# Side-chain substitutions in a minibinder against a nuclear transport factor 2 family protein

The target is a nuclear transport factor 2 family protein from Paenibacillus.

Target sequence: MEIQLSGMCGNSPKNKLAEDLAVALITGDTKTLTHLLTDDAAVELVGGERSPLSAVLEGSASVPELTALTVEHAISHGKIAAVSGNWVTRGGIRYAFSDHYTFATTKGTEVATARCYRIKLP

Starting binder sequence: NEIELVKNLDVDLGDLKDKVIELFKILDEFAKKSKNAEYVKLNLAARVKKYAKMGPKVLKDRILRILKQFAKSSPDVKYILDYFKKLEGESN

Modelled complex:
């Protein structure tokens, strides 16, 4: 799997955290998910399910194998972050994503909510 | 090691300290065959120090919240939750 990061997270710990969370959600990295999400976090797939952390971790075993993941942008302001990019499954199915996170506090060390737009591409 | 992490906490947890140690012992055993027990262990290990610094009541409440979340879909974690409640001597 090829992972291409935004290159935009220089001296911004919040932007780097948001980028890392997006990658972890898409790839099913349970260790990273546990460290970056609060214990009462909610992850919503927009148009789909709203899942607690336990369901997110259980679902990580069913994440499709990817050939490529690209993060295009990772930005933050105050308690809000947004991450966008795309991925390709081993079967050649392409998705664009746009994730929107709310940090638990202004320190921006953990995410309490995630709203994830996932758009299948032609 | 999570048990050593709890033993070396620099806060007074009273009776809760030994109960949290017992909780990690049973999580270690169940995690050998249960992914949900492994996830609970990982979740608690990541947070136990932070919650302990907020006091024994907060730590206990957060442990229960985490266990209850996973117990909804895992009989193994439901068993562990009931075991921990028994250690607390609570049927509240």
């Amino acid at each position: 799997m090829e992972i291409q990061l935004s290159g935009m997270c220089g001296n911004s710990p919040k932007n780097k955290l948001a980028e890392d969370l997006a990658v972890a959600l898409i790839t099913g990295d349970t260790k990273t998910l546990t460290h970056l999400l609060t214990d009462d976090a909610a992850v919503e797939l927009v148009g789909g399910e709203r899942s607690p952390l336990s369901a997110v971790l259980e679902g990580s075993a069913s994440v499709p194998e990817l050939t490529a993941l690209t993060v295009e942008h990772a930005i933050s302001h105050g308690k809000i972050a947004a991450v966008s990019g795309n991925w390709v499954t081993r079967g050649g199915i392409r998705y664009a994503f746009s994730d929107h996170y709310t940090f638990a506090t202004t320190k921006g060390t953990e995410v309490a909510t995630a709203r994830c737009y996932r758009i299948k591409l032609p | 090691n999570e048990i050593e992490l709890v033993k070396n906490l620099d806060v007074d947890l009273g009776d809760l300290k030994d109960k949290v140690i017992e909780l990690f012992k049973i999580l270690d055993e169940f995690a050998k065959k249960s992914k949900n027990a492994e996830y609970v262990k990982l979740n608690l290990a990541a947070r136990v120090k932070k919650y302990a610094k907020m006091g024994p009541k907060v730590l206990k409440d957060r442990i229960l919240r985490i266990l209850k979340q996973f117990a909804k879909s895992s009989p193994d974690v439901k068993y562990i939750l009931d075991y921990f409640k028994k250690l607390e001597g609570e049927s509240n």

All structures and outcomes described here are computed predictions, not measurements.

## Design 1: K50G/F70D

Engineered into the starting binder, which is the first reference, K50G/F70D is predicted to loosen binding greatly. In the reference, binder K50 on helix 3 forms a salt bridge with target E110, and binder F70 on helix 4 rests against target S54 and L57.

The variant cannot be placed reliably on the target. Glycine removes the charge and can destabilize a helix, while aspartate puts a charge where a nonpolar ring lay. Either could be responsible, and neither is kept.

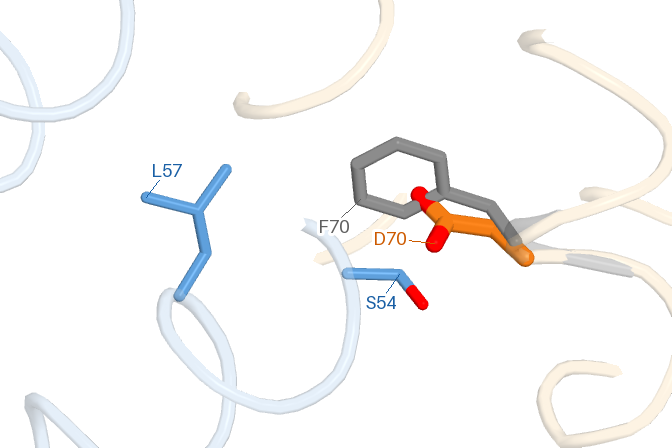
F70D laid onto the reference pose near target S54 and L57, with the old side chain gray, the new one orange and target residues blue. Here and below, any dashes link polar atoms that lie close in one sampled model; the description keeps to bonds found in a majority of the models.

## Design 2: N36P/M54Q

The binder with N36P/M54Q is predicted to fall far short of the reference. Both positions lie on helix 3. Binder N36 touches and hydrogen-bonds to target E58, whereas P36 makes no lasting contact. Position 54 has no steady contact in either form.

New contacts appear, from binder Y39 to target E58 and from binder R62 to target D39, but evidently do not compensate. The cost may lie in the lost hydrogen bond or within the binder's own fold.

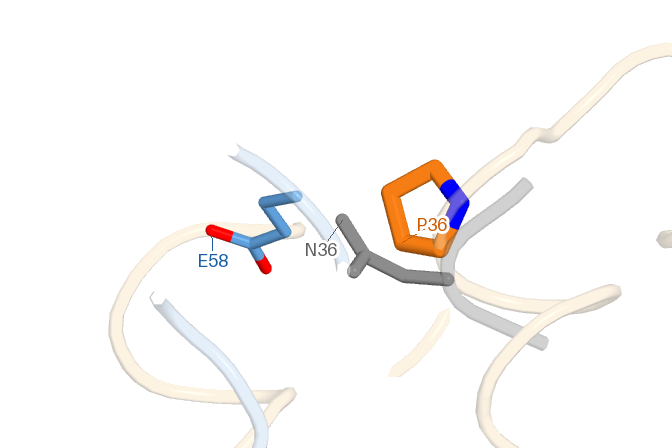
N36P beside target E58.

## Design 3: L64R/F70Y

Per the model, L64R/F70Y probably lowers affinity sharply. No reliable bound arrangement emerges. Binder L64 on helix 4 has no steady target contact, so arginine there may disturb the binder's own packing. Tyrosine adds a hydroxyl to the ring that meets target S54 and L57, and the two effects cannot be separated.

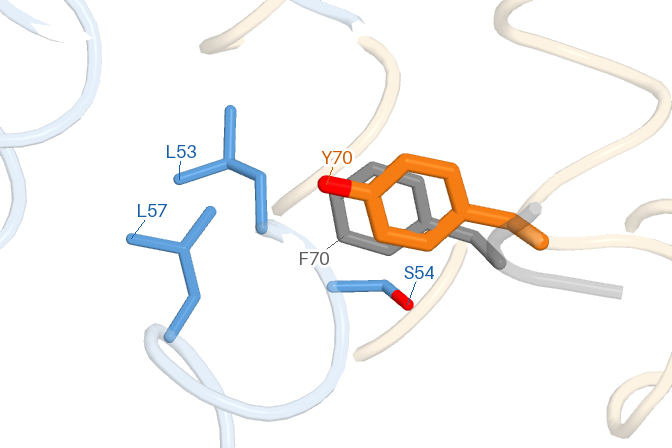
F70Y with target L53, S54 and L57.

## Design 4: L42Q

The L42Q variant is expected to be better able to bind the target. Binder L42 on helix 3 lies against target T34, while Q42 only grazes target T30, K31 and T34. Elsewhere, binder A46 now meets target H35, and binder R62 forms a salt bridge with target D39.

An amide plausibly suits this polar patch better than leucine does, although the gain may also come through the new contacts elsewhere. L42Q is carried forward as the new reference.

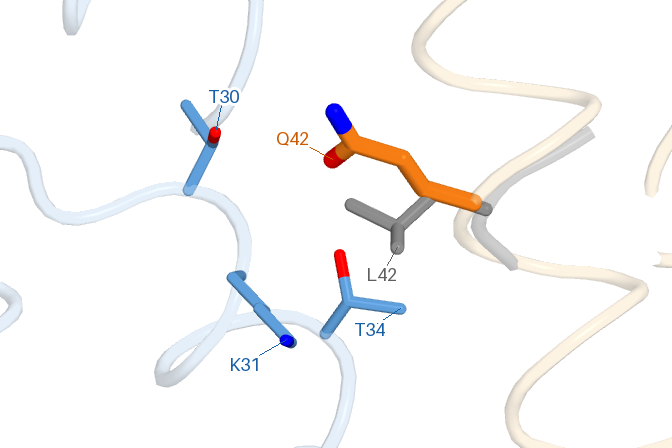
L42Q beside target T30, K31 and T34.

## Design 5: R47A/R65T/I66E

With R47A/R65T/I66E, predicted binding goes down steeply. Binder R47 on helix 3 hydrogen-bonds to the backbone of target T34 and L37, lies against T38 and D39, and pairs with E110. On helix 4, binder R65 forms salt bridges with target D39 and D40, and binder I66 touches D39.

The variant has no dependable placement. Removing two positive charges and adding a negative one beside this acidic loop is a likely cause, though no single substitution can be blamed.

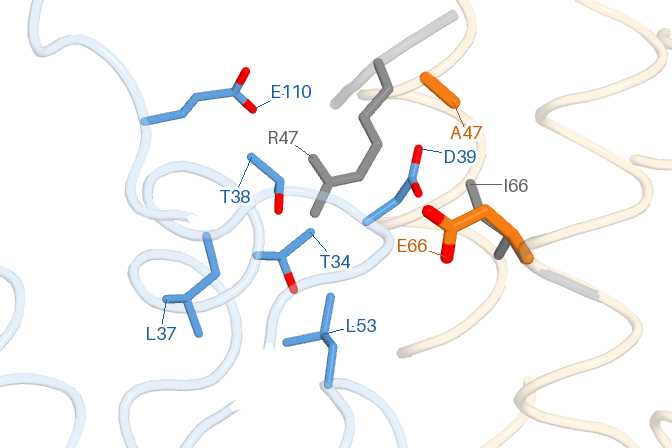
R47A and I66E laid onto the reference pose near target T34, L37, D39 and E110.

## Design 6: R47K

Introduced into the reference, R47K loosens predicted binding. Lysine keeps the backbone hydrogen bonds to target T34 and L37 and the salt bridge to E110. It trades packing against target T38 and D39 for contact with H35 and a salt bridge to D39.

Meanwhile, binder R62 and R65 lose their salt bridges to target D39, and R65 no longer rests on D40. Lysine may compete with these arginines for the same carboxylate, a cost that new contacts from binder Y39, Q42 and N43 apparently fail to offset.

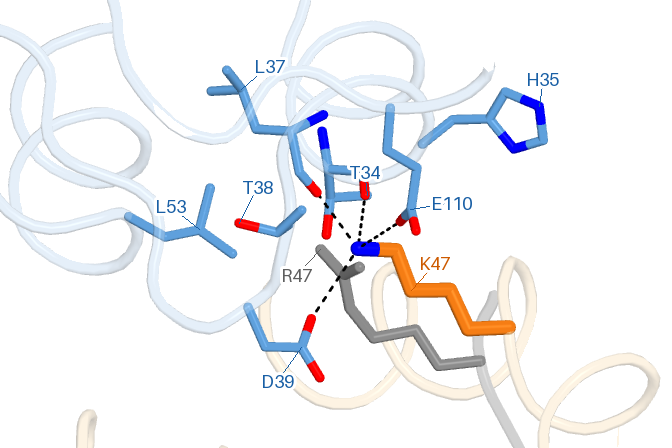
R47K among target T34, H35, L37, D39 and E110.

## Design 7: Y39S/N43M/R65H

The binder with Y39S/N43M/R65H underperforms the reference by a wide predicted margin. On helix 3, binder Y39 lies against target T30 and L57 and hydrogen-bonds to the L57 backbone, while binder N43 touches target T34.

With no trustworthy complex to inspect, the reasons are inferred. Serine is probably too short to replace the ring, methionine adds length, and a mostly neutral histidine is unlikely to sustain the salt bridges to target D39 and D40.

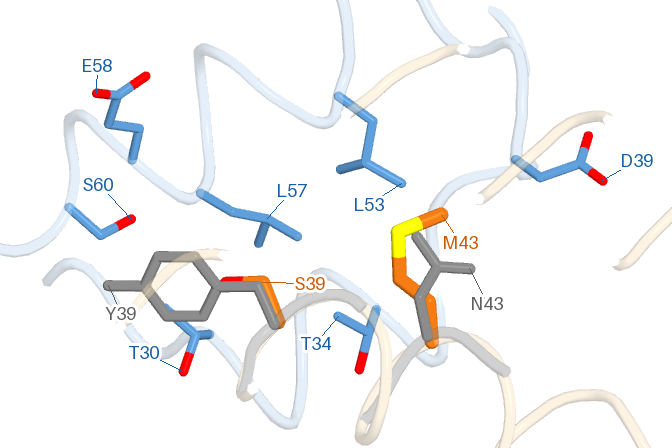
N43M and Y39S with target T30, T34, L53 and L57.

## Design 8: R47K/R65K

According to the model, R47K/R65K probably reduces affinity a great deal. Both charges are preserved, yet the binder finds no convincing position on the target. Since R47K alone costs less, R65K appears to add to the damage. Arginine's broad guanidinium group may span target D39 and D40 in a way that lysine's single amine cannot.

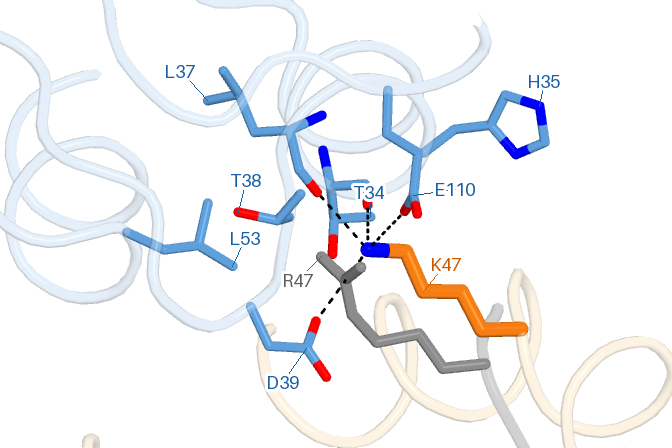
R47K near target T34, L37, T38, D39 and E110.

## Design 9: A46V/R47K

The A46V/R47K variant is predicted to be far less able to bind. On helix 3, binder V46 touches target T34 as well as the H35 that alanine reaches, and binder Q42 settles against target K31.

However, binder K47 again pairs with target D39, while binder R62 and R65 lose their salt bridges to it and I66 loses its packing. This suggests a weaker hold by helix 4 on the acidic loop, and leaves valine's own effect unresolved.

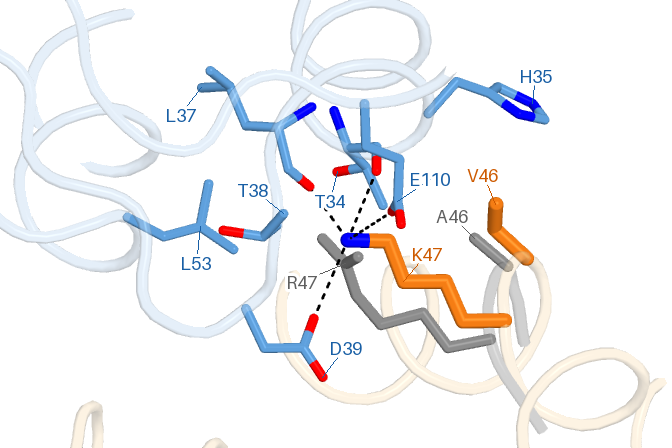
R47K and A46V with target T34, H35, D39 and E110.

## Design 10: Y39F

With Y39F, computed binding stays about where it is. Phenylalanine still lies against target T30 and L57 but cannot hydrogen-bond to the L57 backbone. The salt bridge from binder R62 to target D39 also disappears. The ring therefore seems to matter more than its hydroxyl. The reference keeps Y39.

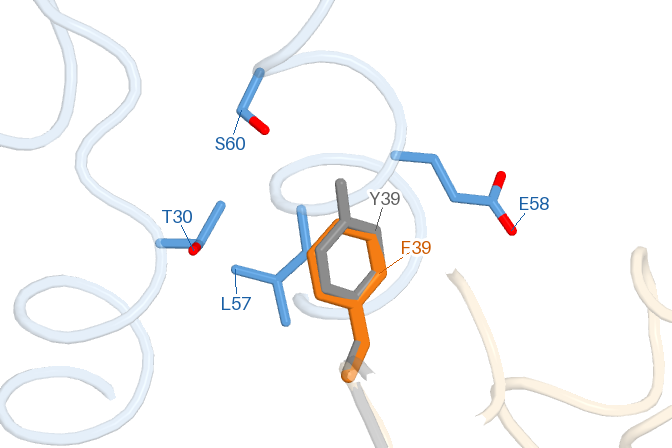
Y39F beside target T30, L57, E58 and S60.

## Design 11: Y39Q/F70R

Built into the reference, Y39Q/F70R is predicted to weaken binding severely. Both of the original binder rings touch target L57, and without them no reliable complex is found. A polar and a charged side chain are probably poor partners for that leucine, though their separate costs are unknown.

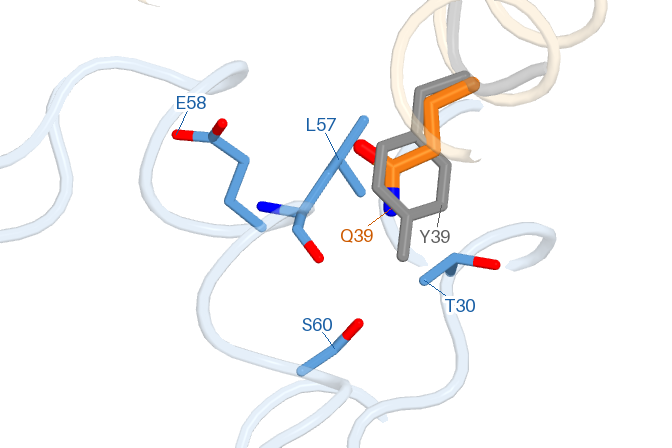
Y39Q laid onto the reference pose near target T30, L57, E58 and S60.

## Design 12: R65E

The binder with R65E is expected to trail the reference badly. Glutamate puts a negative charge where arginine pairs with target D39 and D40, and the binder's placement becomes uncertain. This single substitution isolates the importance of position 65, with lost salt bridges and added repulsion as the likely explanation.

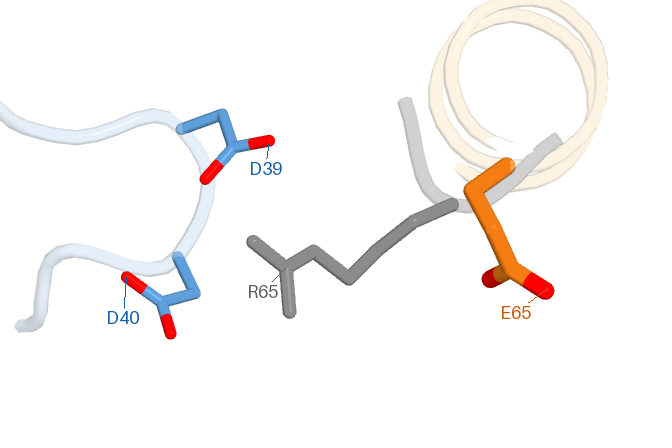
R65E beside target D39 and D40.

## Design 13: A46V/S73T

Per the model, A46V/S73T probably boosts affinity. Binder V46 keeps the contact with target H35 and adds T34. On helix 4, binder T73 hydrogen-bonds to target E58 just as serine does.

Valine's extra packing is the visible change, and unlike in design 9, the contacts with target D39 survive. Threonine may contribute too, so the credit belongs to the pair. Both join L42Q in the reference.

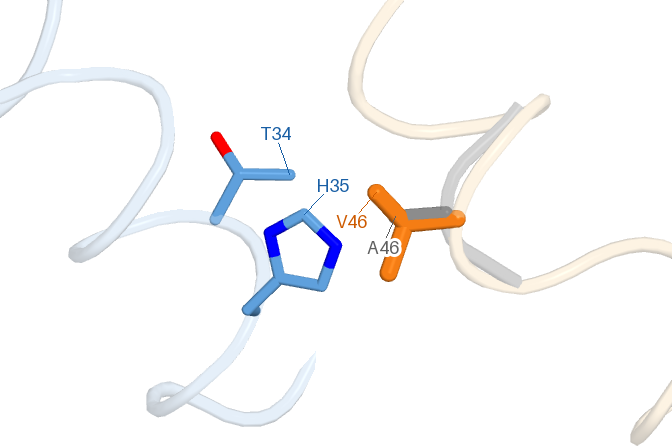
A46V beside target T34 and H35.

## Design 14: N36P/N43V/R47K

The N36P/N43V/R47K substitutions are predicted to leave the binder better able to bind. Binder V43 keeps asparagine's contact with target T34 and also reaches the nonpolar L53. Binder P36 only brushes target E58, which N36 rests against. Binder K47 retains the bonds to target T34, L37 and E110 but gives up packing against T38 and D39.

Elsewhere, binder Y39 gains contact with target E58, and binder Q42 hydrogen-bonds to the backbone of target T30. Binder F70 leaves target L57, and binder T73 loses its bond to target E58.

N36P and R47K both appear in earlier, poorer designs, so context seems to matter. Here lysine does not pair with target D39, and binder R62 and R65 keep their salt bridges. That difference and the new valine packing may explain the gain, but neither is isolated. All three substitutions enter the reference.

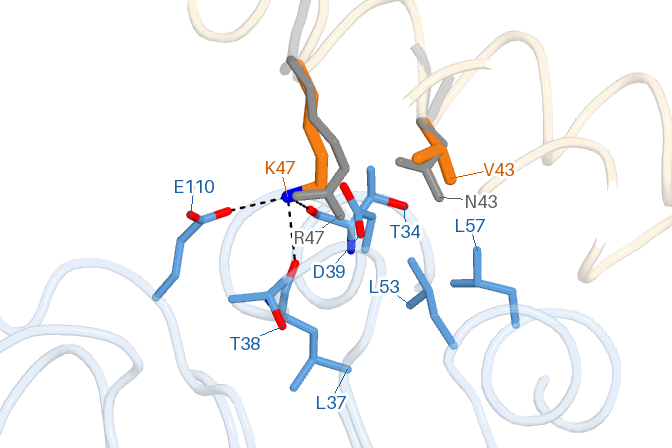
R47K and N43V with target T34, L37, D39, L53 and E110.

## Design 15: N8D/Y39I/F70Y

With N8D/Y39I/F70Y, modelled binding drops sharply. Binder position 8 on helix 1 has no steady target contact before or after. Binder I39 keeps target L57 and E58 but loses T30 and the backbone hydrogen bond. Binder Y70 gains a bond to the backbone of target S54 but leaves E58.

Binder Q42 also loses contacts with target T30 and T34, and binder V43 parts from target L53. Since Y39F is tolerated, losing the ring may matter more than losing its hydroxyl, although the other substitutions could share the blame.

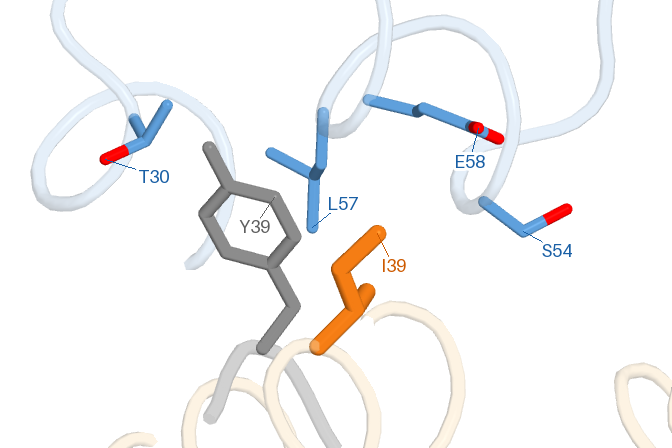
Y39I with target T30, S54, L57 and E58.

## Design 16: V46L

Engineered into the reference, V46L greatly loosens predicted binding. Valine touches target T34 and H35, whereas leucine touches only T34. Binder Q42 shifts its packing from target T34 to T30, and binder K47 gains packing on T34. The longer side chain probably fits this spot poorly, although these modest shifts do not fully explain so large a loss.

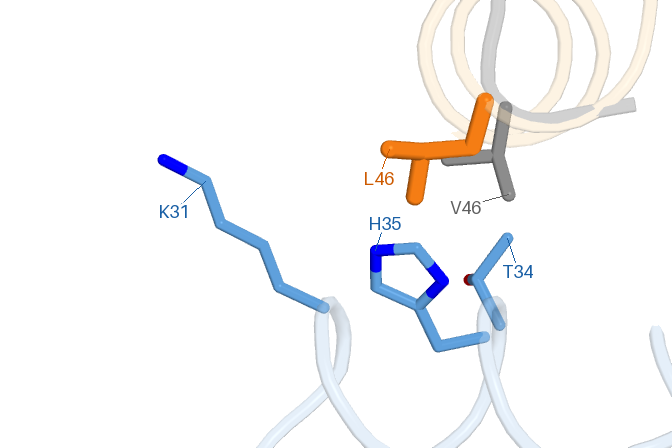
V46L beside target K31, T34 and H35.

## Design 17: V43M/Q69R

The binder with V43M/Q69R is predicted to fare much worse than the reference. Binder Q69 on helix 4 hydrogen-bonds to the backbone of target D39 and S54 and lies against P52 and S54. Arginine keeps the D39 bond and touches D40, but abandons P52 and S54.

Binder M43 keeps target L53 while exchanging T34 for D39. Target T34 also loses its hydrogen bond with binder Q42 and its packing with binder V46. Either longer side chain may be upsetting a close fit, and neither is kept.

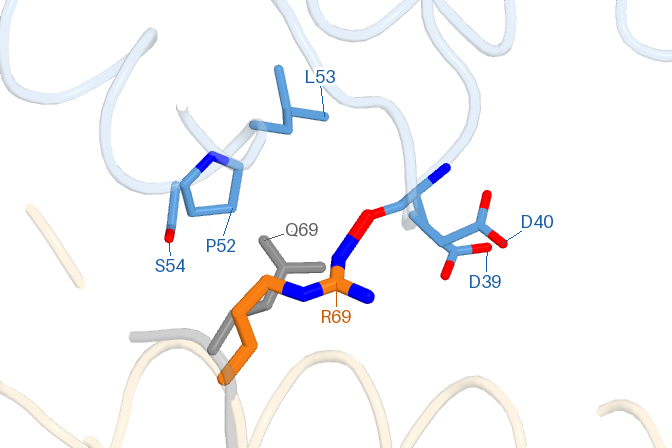
Q69R among target D39, D40, P52, L53 and S54.

## What the target wants from a binder

The best binder overall is design 14, which carries N36P/L42Q/N43V/A46V/R47K/S73T. It is predicted to bind far better than the starting binder, and its interface is modelled with confidence.

Final binder sequence: NEIELVKNLDVDLGDLKDKVIELFKILDEFAKKSKPAEYVKQVLAVKVKKYAKMGPKVLKDRILRILKQFAKTSPDVKYILDYFKKLEGESN

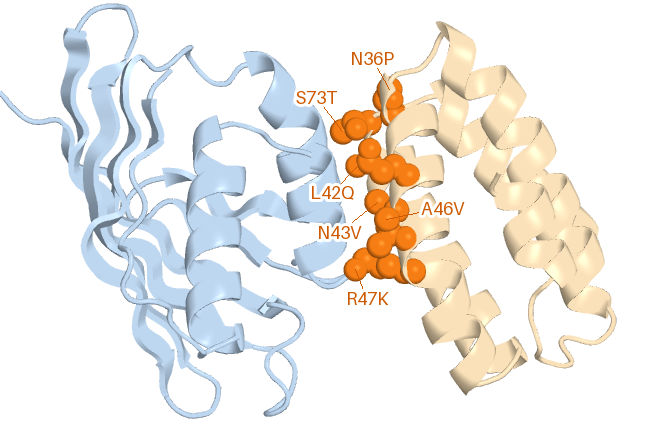
The final complex, with the target pale blue, the binder pale orange and side chains that differ from the start as orange spheres.

The predictions favor positive charge facing target D39, D40 and E110. Arginine at binder position 65 has the clearest support, with binder Y51, R62 and I66 also engaging target D39. Binder K47 and K50 pair with target E110, but lysine at 47 appears in an improved design only when it leaves target D39 to the arginines.

Along the target helix from T30 to H35, the favored combination is a polar glutamine at binder position 42 and compact valines at 43 and 46. Near target P52 to E58, it is an aromatic ring at binder position 39, glutamine at 69 and phenylalanine at 70, although positions 43, 69 and 70 are varied only alongside others.

The predictions argue most directly against an acidic residue at binder position 65 and leucine at 46. Combined substitutions also warn against stripping positive charge from the interface, removing the rings at 39 and 70, adding a hydroxyl at 70, or lengthening the side chains at 43 and 69.